Interviewer: Which surface does this antibody Fv cover on its target, a helix-turn-helix transcriptional regulator from Eggerthellaceae?

The target sequence, possibly a single domain, is: MNGDFKIGLGTAIRMRRAKANLKKEQFALMVGINRLTLRKIESGTANPQLDVLLKIANGLDVPISTLFFEGEALAREFAEKRPFA

The starting Fv is: VH: DVQLQESGPSLVKPSQTLSLTCSVTGDSITLRPWSWIRKFPGNRLEYMGYVSVGGDASYNPSLKSRISITRDTSKNQYYLDLNSVTTEDTATYYCANYTGRYWGQGTLVTVSA VL: DIVLTQSPATLSVTPGNSVSLSCRASQSVGFALHWYQQKSHESPRLLIKAADTLVSGIPSRFSGSGSGTDFTLSINSVETEDFGMYFCQQRYNGRVTFGGGTKLEIK

The two are predicted to dock like this:
């Protein structure tokens, strides 16, 4: 469940960044985070501090609550697609 | 409730440096990238550059030899310096956050002998 | 640089009618096209972000569509407060450009 949420949240961030036509390296610089940290967040393998998520949300021009809502929705979708649970 | 206000001279002589301040209230400037934009007579907008959350600047290449964007996080202000101005730099100058959600009210700067 | 071409330059409309404003990019920007309104003596106001996303607080008579190189801002049933300049903007890799603008004026 926690792993699915981190993957869902990372996916929501990646999708919004891509729609805004922001390459990963440029976005990381713009929001003041390490590119490796952004990669780990987007892949769902990081446990970022709240300030990092706020910087990302501000860079995407969305409330952080929107990212969490989308992350939860995607996490549910990923869990439903798992074979033979 | 984020508010931005430009301040600085309204008249600058050719060859001098145009220096403007943007004062930000209602949010820390360390949490967003911040931009300078100008509007020329005739309603043409030009993006000048931004300062990132980490304090690095990115500039419009057409201005890169003349422009500096810096900030002072203790004052919650960021700055525009434009060197070697000509009458073609006459414009209304705006500060704004990078995504364009928040804007200052703009300040007209005239470059004239 | 990505050149944004807005048409028409001036659009005259009677309040109550609907209009569409065009923005064409010289190369694809995907969905990364944003729309601003600027009335006389005011700062620009963001209306639409990422081609089609209405910004909070903007009236629902405004909408955006398109992707790639061709984008449209639509105003359904223009109101008197809608007259002014409209600009499109793209932000590819931090190299931000604006269109030349469309002036919306009363007929």
């Amino acid at each position: 469940m926690n792993g699915d949420f981190k993957i869902g949240l990372g996916t929501a961030i990646r999708m919004r960044r891509a729609k805004a036509n922001l390459k990963k390296e440029q976005f990381a610089l713009m929001v003041g985070i390490n590119r490796l940290t952004l990669r780990k967040i987007e892949s769902g393998t990081a446990n970022p501090q709240l300030d990092v998520l706020l910087k990302i949300a501000n860079g995407l021009d969305v409330p952080i609550s929107t990212l969490f809502f989308e992350g939860e929705a995607l996490a549910r979708e990923f869990a439903e697609k798992r074979p033979f649970a | 409730d984020v508010q931005l206000q430009e301040s600085g001279p309204s008249l600058v002589k050719p060859s001098q440096t145009l220096s403007l301040t943007c004062s930000v209230t209602g949010d820390s400037i360390t949490l967003r990238p911040w931009s300078w934009i100008r509007k020329f007579p005739g309603n043409r907008l030009e993006y000048m550059g931004y300062v990132s959350v980490g304090g690095d600047a990115s500039y419009n290449p057409s201005l890169k030899s003349r422009i500096s964007i810096t900030r002072d996080t203790s004052k919650n202000q960021y700055y525009l310096d434009l060197n070697s101005v000509t009458t073609e730099d006459t414009a209304t100058y705006y500060c704004a956050n990078y995504t364009g959600r928040y804007w200052g009210q703009g300040t007209l700067v005239t470059v004239s002998a | 640089d990505i050149v944004l071409t807005q048409s028409p330059a001036t659009l005259s409309v009677t309040p109550g009618n609907s209009v569409s404003l065009s923005c064409r990019a010289s190369q694809s920007v995907g969905f990364a096209l944003h729309w601003y309104q600027q009335k006389s003596h005011e700062s620009p106001r963001l209306l639409i972000k990422a081609a089609d996303t209405l910004v909070s607080g903007i009236p629902s008579r405004f909408s955006g569509s398109g992707s790639g190189t061709d984008f449209t801002l639509s105003i359904n049933s223009v109101e008197t407060e809608d007259f002014g300049m409209y600009f499109c903007q793209q932000r590819y890799n931090g190299r931000v450009t604006f269109g030349g603008g469309t002036k919306l004026e009363i007929k």

Designer: It covers two stretches of helix and loop, target Lys19 to Gly32 and Lys55 to Asp61. The heavy chain, HC, lies over target Met30 and Asn58, the light chain, LC, meets target Lys19 and Asn21, and both reach target Asp61. Numbering is sequential along each chain, without an antibody scheme. Every structure and binding change here is a computed prediction, not an observation.

Interviewer: Each mutant is compared with the baseline, the best design so far. Does HC Tyr98 to Arg compromise recognition of the target?

Designer: Yes, predicted recognition is compromised. In CDR-H3, Tyr98 rests against target Met30, whereas the mutant cannot be placed reliably. A charged side chain is probably a poor substitute for a ring beside methionine.

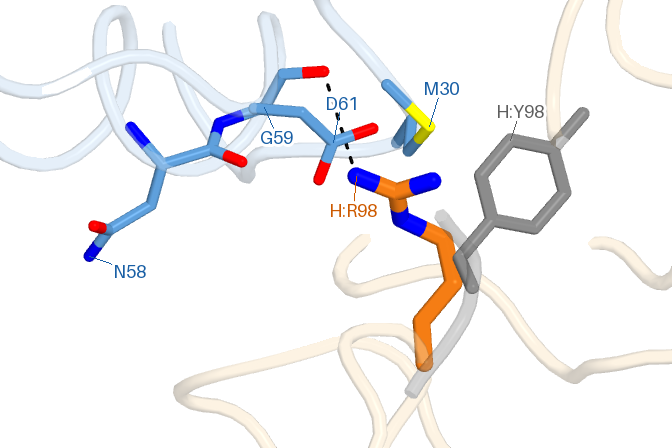
HC Tyr98 to Arg, with the old side chain gray, the new one orange, and target Met30, Asn58, Gly59 and Asp61 blue. These views use one predicted model apiece and draw its polar contacts as dashes; only those that persist from model to model count as bonds in the text.

Interviewer: Does pairing HC Ser52 to Gly with HC Thr99 to Leu improve binding, or is it a liability?

Designer: It's a predicted liability. Ser52 in CDR-H2 touches target Met30, and Thr99 in CDR-H3 touches target Asp61. The mutant's arrangement is uncertain, and neither mutation can be blamed separately.

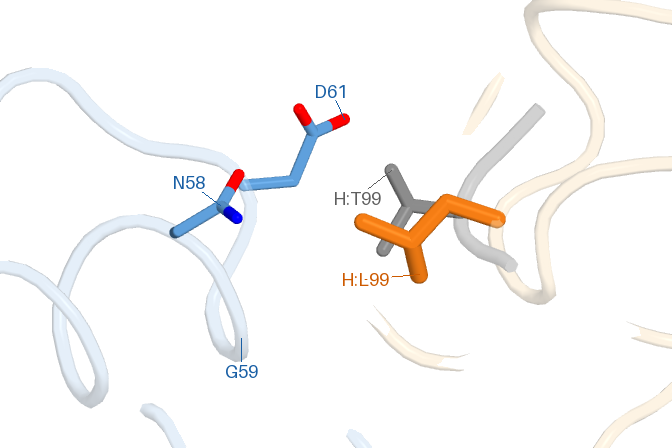
HC Thr99 to Leu, near target Asn58, Gly59 and Asp61.

Interviewer: Would the Fv bind better or worse after HC Arg101 to Leu?

Designer: Worse, the prediction says. This CDR-H3 arginine forms a salt bridge with target Asp61. Leucine cannot pair with that charge, a plausible cause, although there is no dependable mutant structure.

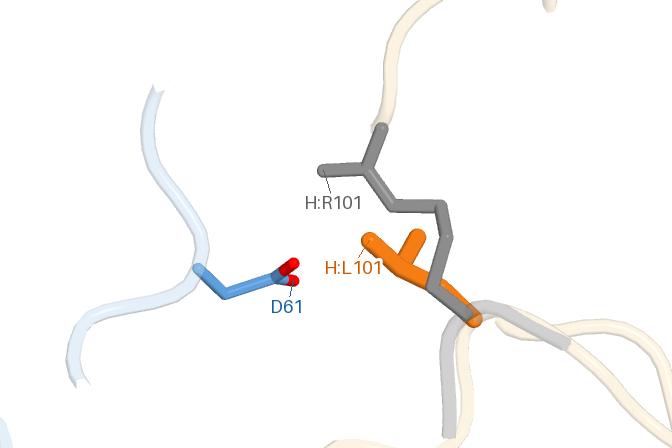
HC Arg101 to Leu, beside target Asp61.

Interviewer: Is the LC Tyr92 to Lys mutant a stronger binder than the baseline?

Designer: Yes, stronger as modelled, so it becomes the baseline. Either side chain at this CDR-L3 position lies against target Asn21, but now the backbones of LC Val29 and LC Asn93 also hydrogen-bond to that residue. Flexible lysine may let both loops settle closer.

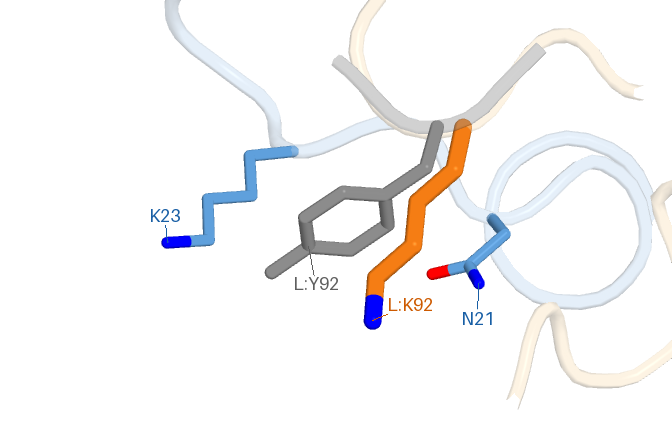
LC Tyr92 to Lys, with target Asn21 and Lys23.

Interviewer: Does HC Gly54 to Arg compromise recognition?

Designer: Yes, predicted recognition suffers badly. This CDR-H2 glycine only grazes target Gly32, and the mutant has no trustworthy placement. Arginine may be too large, or the loop may need a backbone shape that glycine allows.

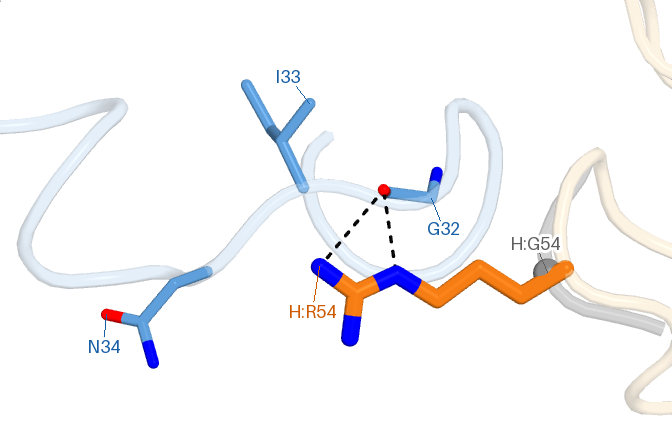
HC Gly54 to Arg, near target Gly32, Ile33 and Asn34.

Interviewer: And HC Gly54 to Glu, an improvement or a liability?

Designer: A large liability in the model, again without a reliable structure. Since opposite charges both fail near target Gly32, size or backbone geometry is a likelier cause than the sign of the charge.

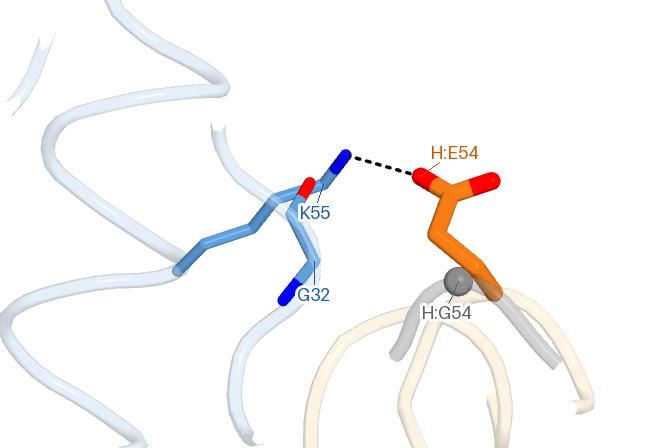
HC Gly54 to Glu, with target Gly32 and Lys55.

Interviewer: Would binding be better or worse after HC Leu31 to Asn?

Designer: Better, by prediction, and the mutation is kept. This CDR-H1 position retains its backbone hydrogen bond to target Asn58 but stops leaning on target Lys55. A polar side chain may suit those polar neighbours, though the contacts alone don't explain the gain.

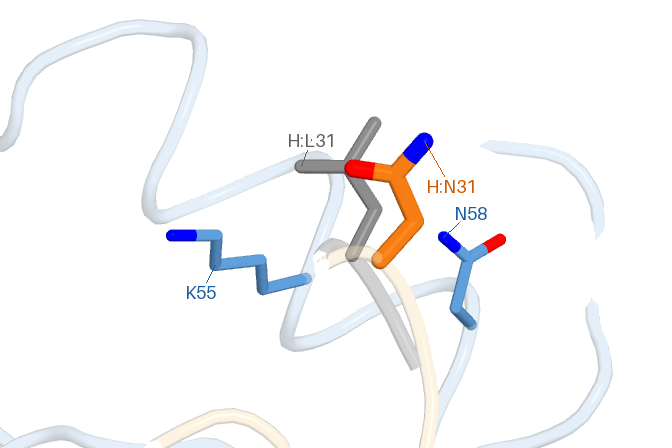
HC Leu31 to Asn, beside target Lys55 and Asn58.

Interviewer: Is the mutant combining HC Ser52 to Thr and LC Lys92 to Tyr stronger than the baseline?

Designer: No, it's predicted to be much weaker. HC Thr52 reaches target Leu29 as well as Met30, LC Tyr92 still meets target Asn21, and LC Asp52 gains a salt bridge to target Lys19. Those added contacts don't explain the drop. Threonine's extra methyl may crowd the site, and tyrosine reverses an earlier favorable mutation, but their effects can't be separated.

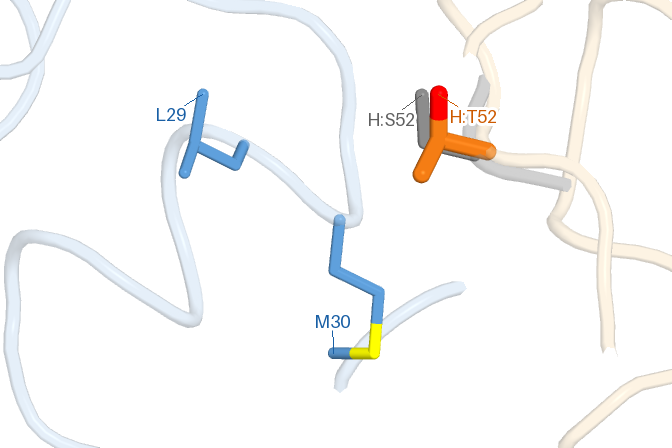
HC Ser52 to Thr, with target Leu29 and Met30.

Interviewer: Does HC Val53 to Ile compromise recognition?

Designer: No, computed recognition improves, making this the baseline. The CDR-H2 residue keeps its backbone hydrogen bond with target Met30 and its packing against target Val31 and Lys55, while trading packing on target Met30 and Gly32 for Asn58. The longer branch may fill that space better. Nearby, HC Arg32 leaves target Asn58 and takes over the salt bridge to target Asp61 from HC Arg101, and HC Thr99 hydrogen-bonds to the same aspartate. LC Phe31 loses contact with target Lys19.

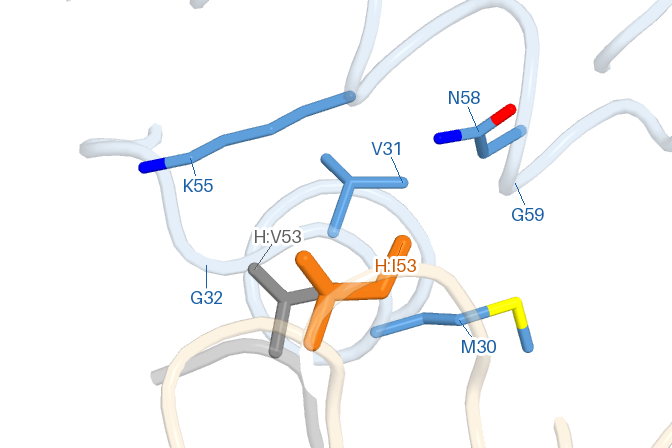
HC Val53 to Ile, among target Met30, Val31, Gly32, Lys55 and Asn58.

Interviewer: Does HC Arg32 to Asn together with LC Lys92 to Tyr improve binding, or is it a liability?

Designer: Neither; the prediction is about neutral, and the baseline stays. In CDR-H1, Asn32 gives up the bridge to target Asp61 and merely brushes target Asn58. HC Arg101 resumes that bridge, perhaps compensating, while LC Tyr92 stays against target Asn21.

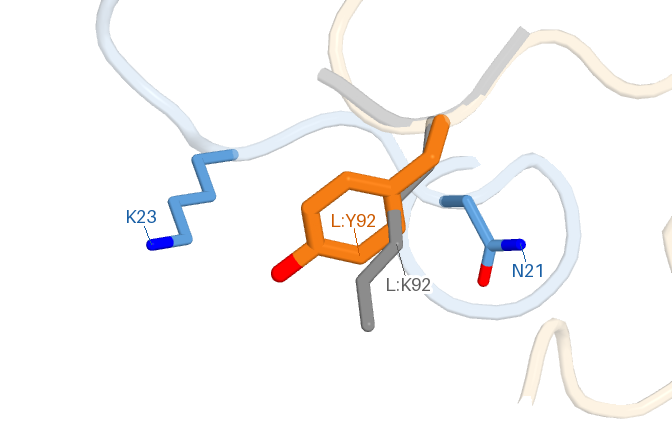
LC Lys92 to Tyr, near target Asn21 and Lys23.

Interviewer: Would the Fv bind better or worse after HC Tyr98 to Phe?

Designer: Worse, according to the model. The ring still meets target Met30, HC Arg101 regains its bridge to target Asp61, and LC Ala32 touches target Ala20. The missing hydroxyl seems to matter, but these contacts don't show why.

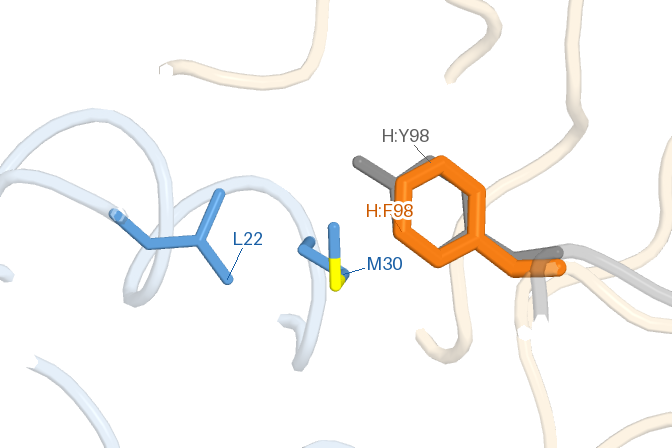
HC Tyr98 to Phe, beside target Leu22 and Met30.

Interviewer: With HC Pro33 to Ile and LC Ala32 to Ser, is the mutant stronger than the baseline?

Designer: Yes, it's expected to be stronger, and both mutations carry forward. Ile33 in CDR-H1 sits against target Met30, as proline does. In CDR-L1, alanine only skims target Lys19 and Asn21, whereas serine hydrogen-bonds to the backbone of target Ala20. LC Phe31 regains target Lys19 and LC Asn93 reaches target Gln26, while HC Ser52 and Asp56 lose contacts with target Leu29. Better hydrophobic fit, the new hydrogen bond, or both could be responsible.

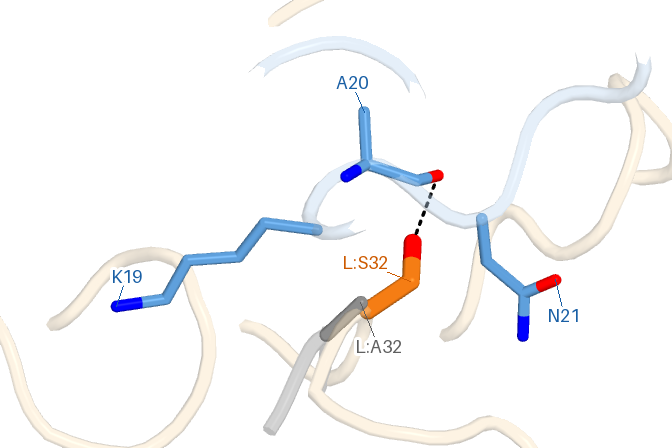
LC Ala32 to Ser, with target Lys19, Ala20 and Asn21.

Interviewer: Does LC Val29 to Tyr compromise recognition?

Designer: Yes, modelled recognition declines. This CDR-L1 position loses its backbone hydrogen bond to target Asn21, and LC Ser32 loses its bond to target Ala20. The bulky ring probably shifts the loop, and new contacts from LC Ser32 and Arg91 to target Asn21 apparently don't compensate.

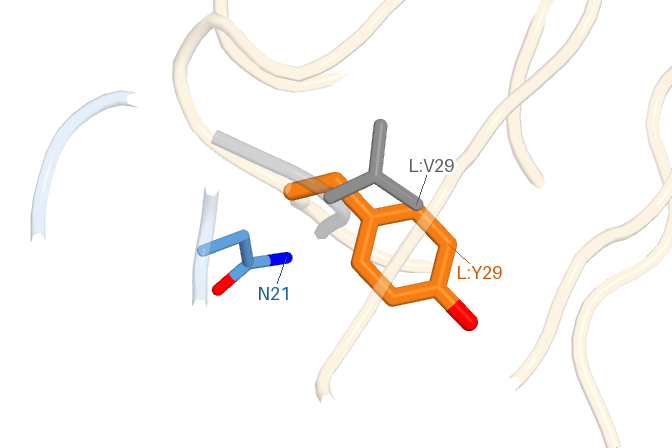
LC Val29 to Tyr, beside target Asn21.

Interviewer: Does HC Ser52 to Trp help binding, or is it a liability?

Designer: It's a severe predicted liability. Serine fits against target Met30, and no convincing complex emerges with tryptophan. There is probably too little room for its double ring.

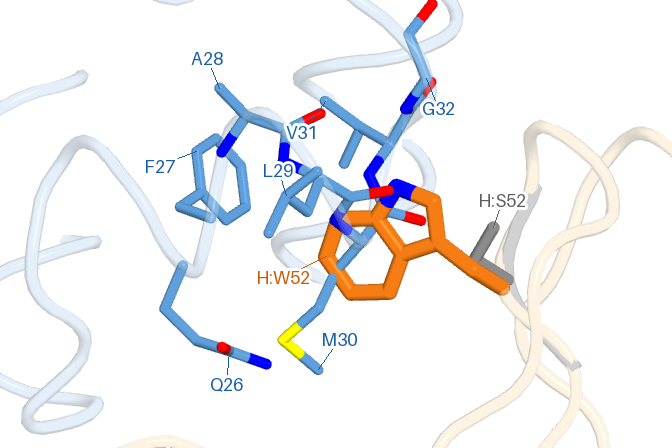
HC Ser52 to Trp, laid onto the baseline's pose, with target Gln26 through Gly32.

Interviewer: Would binding be better or worse after LC Val29 to Ala?

Designer: Neither, it's expected to be similar, so valine stays. The backbone hydrogen bond to target Asn21 survives, and LC Ser32 adds packing against target Ala20. That suggests the backbone does the work here, provided the side chain is modest in size.

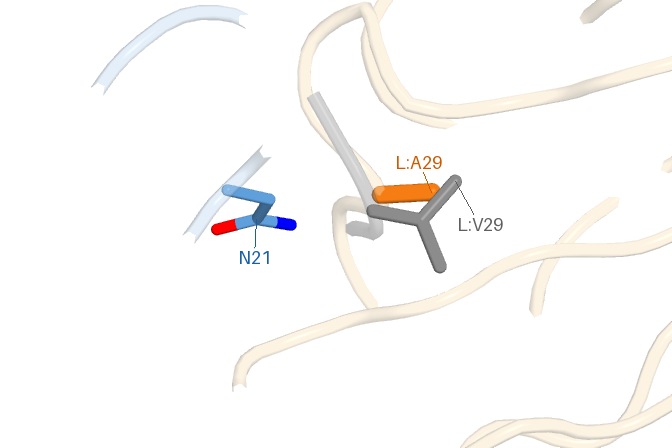
LC Val29 to Ala, beside target Asn21.

Interviewer: Is the HC Ile33 to Thr mutant a stronger binder than the baseline?

Designer: No, far weaker by prediction. Threonine replaces packing against target Met30 with a hydrogen bond to its backbone, and HC Ile53 loses touch with target Asn58. A polar bond seems a poor exchange for nonpolar cover over the methionine.

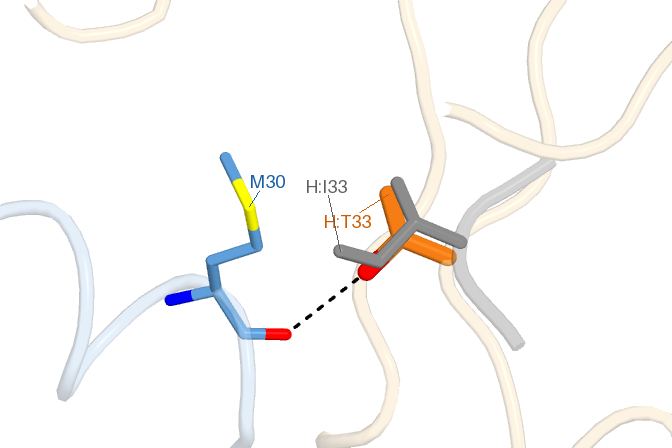
HC Ile33 to Thr, with target Met30.

Interviewer: Does HC Tyr50 to Gln plus HC Gly54 to Asn compromise recognition?

Designer: Yes, computed recognition is poorer. Tyr50 in CDR-H2 hydrogen-bonds to target Gln26 and lies against target Met30, while glutamine scarcely reaches either. HC Asn54 rests on target Gly32, which glycine only brushes. Losing the ring or the glycine could each contribute.

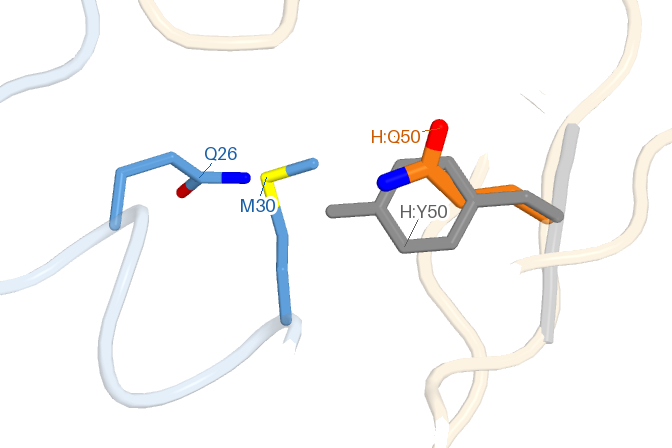
HC Tyr50 to Gln, near target Gln26 and Met30.

Interviewer: Which design comes out best overall?

Designer: The one carrying HC Leu31 to Asn, Pro33 to Ile and Val53 to Ile, with LC Ala32 to Ser and Tyr92 to Lys. Its predicted binding is far better than the starting Fv's, and its interface is modelled with confidence.

Its sequence is: VH: DVQLQESGPSLVKPSQTLSLTCSVTGDSITNRIWSWIRKFPGNRLEYMGYVSIGGDASYNPSLKSRISITRDTSKNQYYLDLNSVTTEDTATYYCANYTGRYWGQGTLVTVSA VL: DIVLTQSPATLSVTPGNSVSLSCRASQSVGFSLHWYQQKSHESPRLLIKAADTLVSGIPSRFSGSGSGTDFTLSINSVETEDFGMYFCQQRKNGRVTFGGGTKLEIK

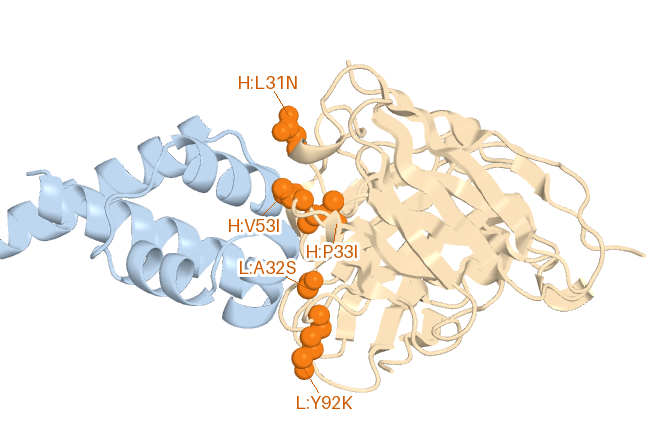
The whole final complex, with the target pale blue, the binder pale orange, and side chains that differ from the start as orange spheres.

Interviewer: What does this target want from a binder?

Designer: The predictions favor aromatic and aliphatic cover around target Met30: tyrosines at HC 50 and 98 and isoleucine at HC 33, with a small serine at HC 52. Isoleucine suits HC 53, bonding through its backbone to target Met30 while reaching target Val31 and Asn58.

At the polar edges, they favor asparagine at HC 31 beside target Asn58, and an arginine paired with target Asp61, from HC 32 or 101, supported by HC Thr99. Around target Ala20 and Asn21, the preferred arrangement has lysine at LC 92, serine at LC 32 and a compact residue at LC 29, with the backbones of LC 29 and 93 supplying hydrogen bonds.

They argue against bulk at HC 52 or LC 29, replacing HC Gly54, swapping HC Tyr98 even for phenylalanine, and trading the packing on target Met30 for polar contacts.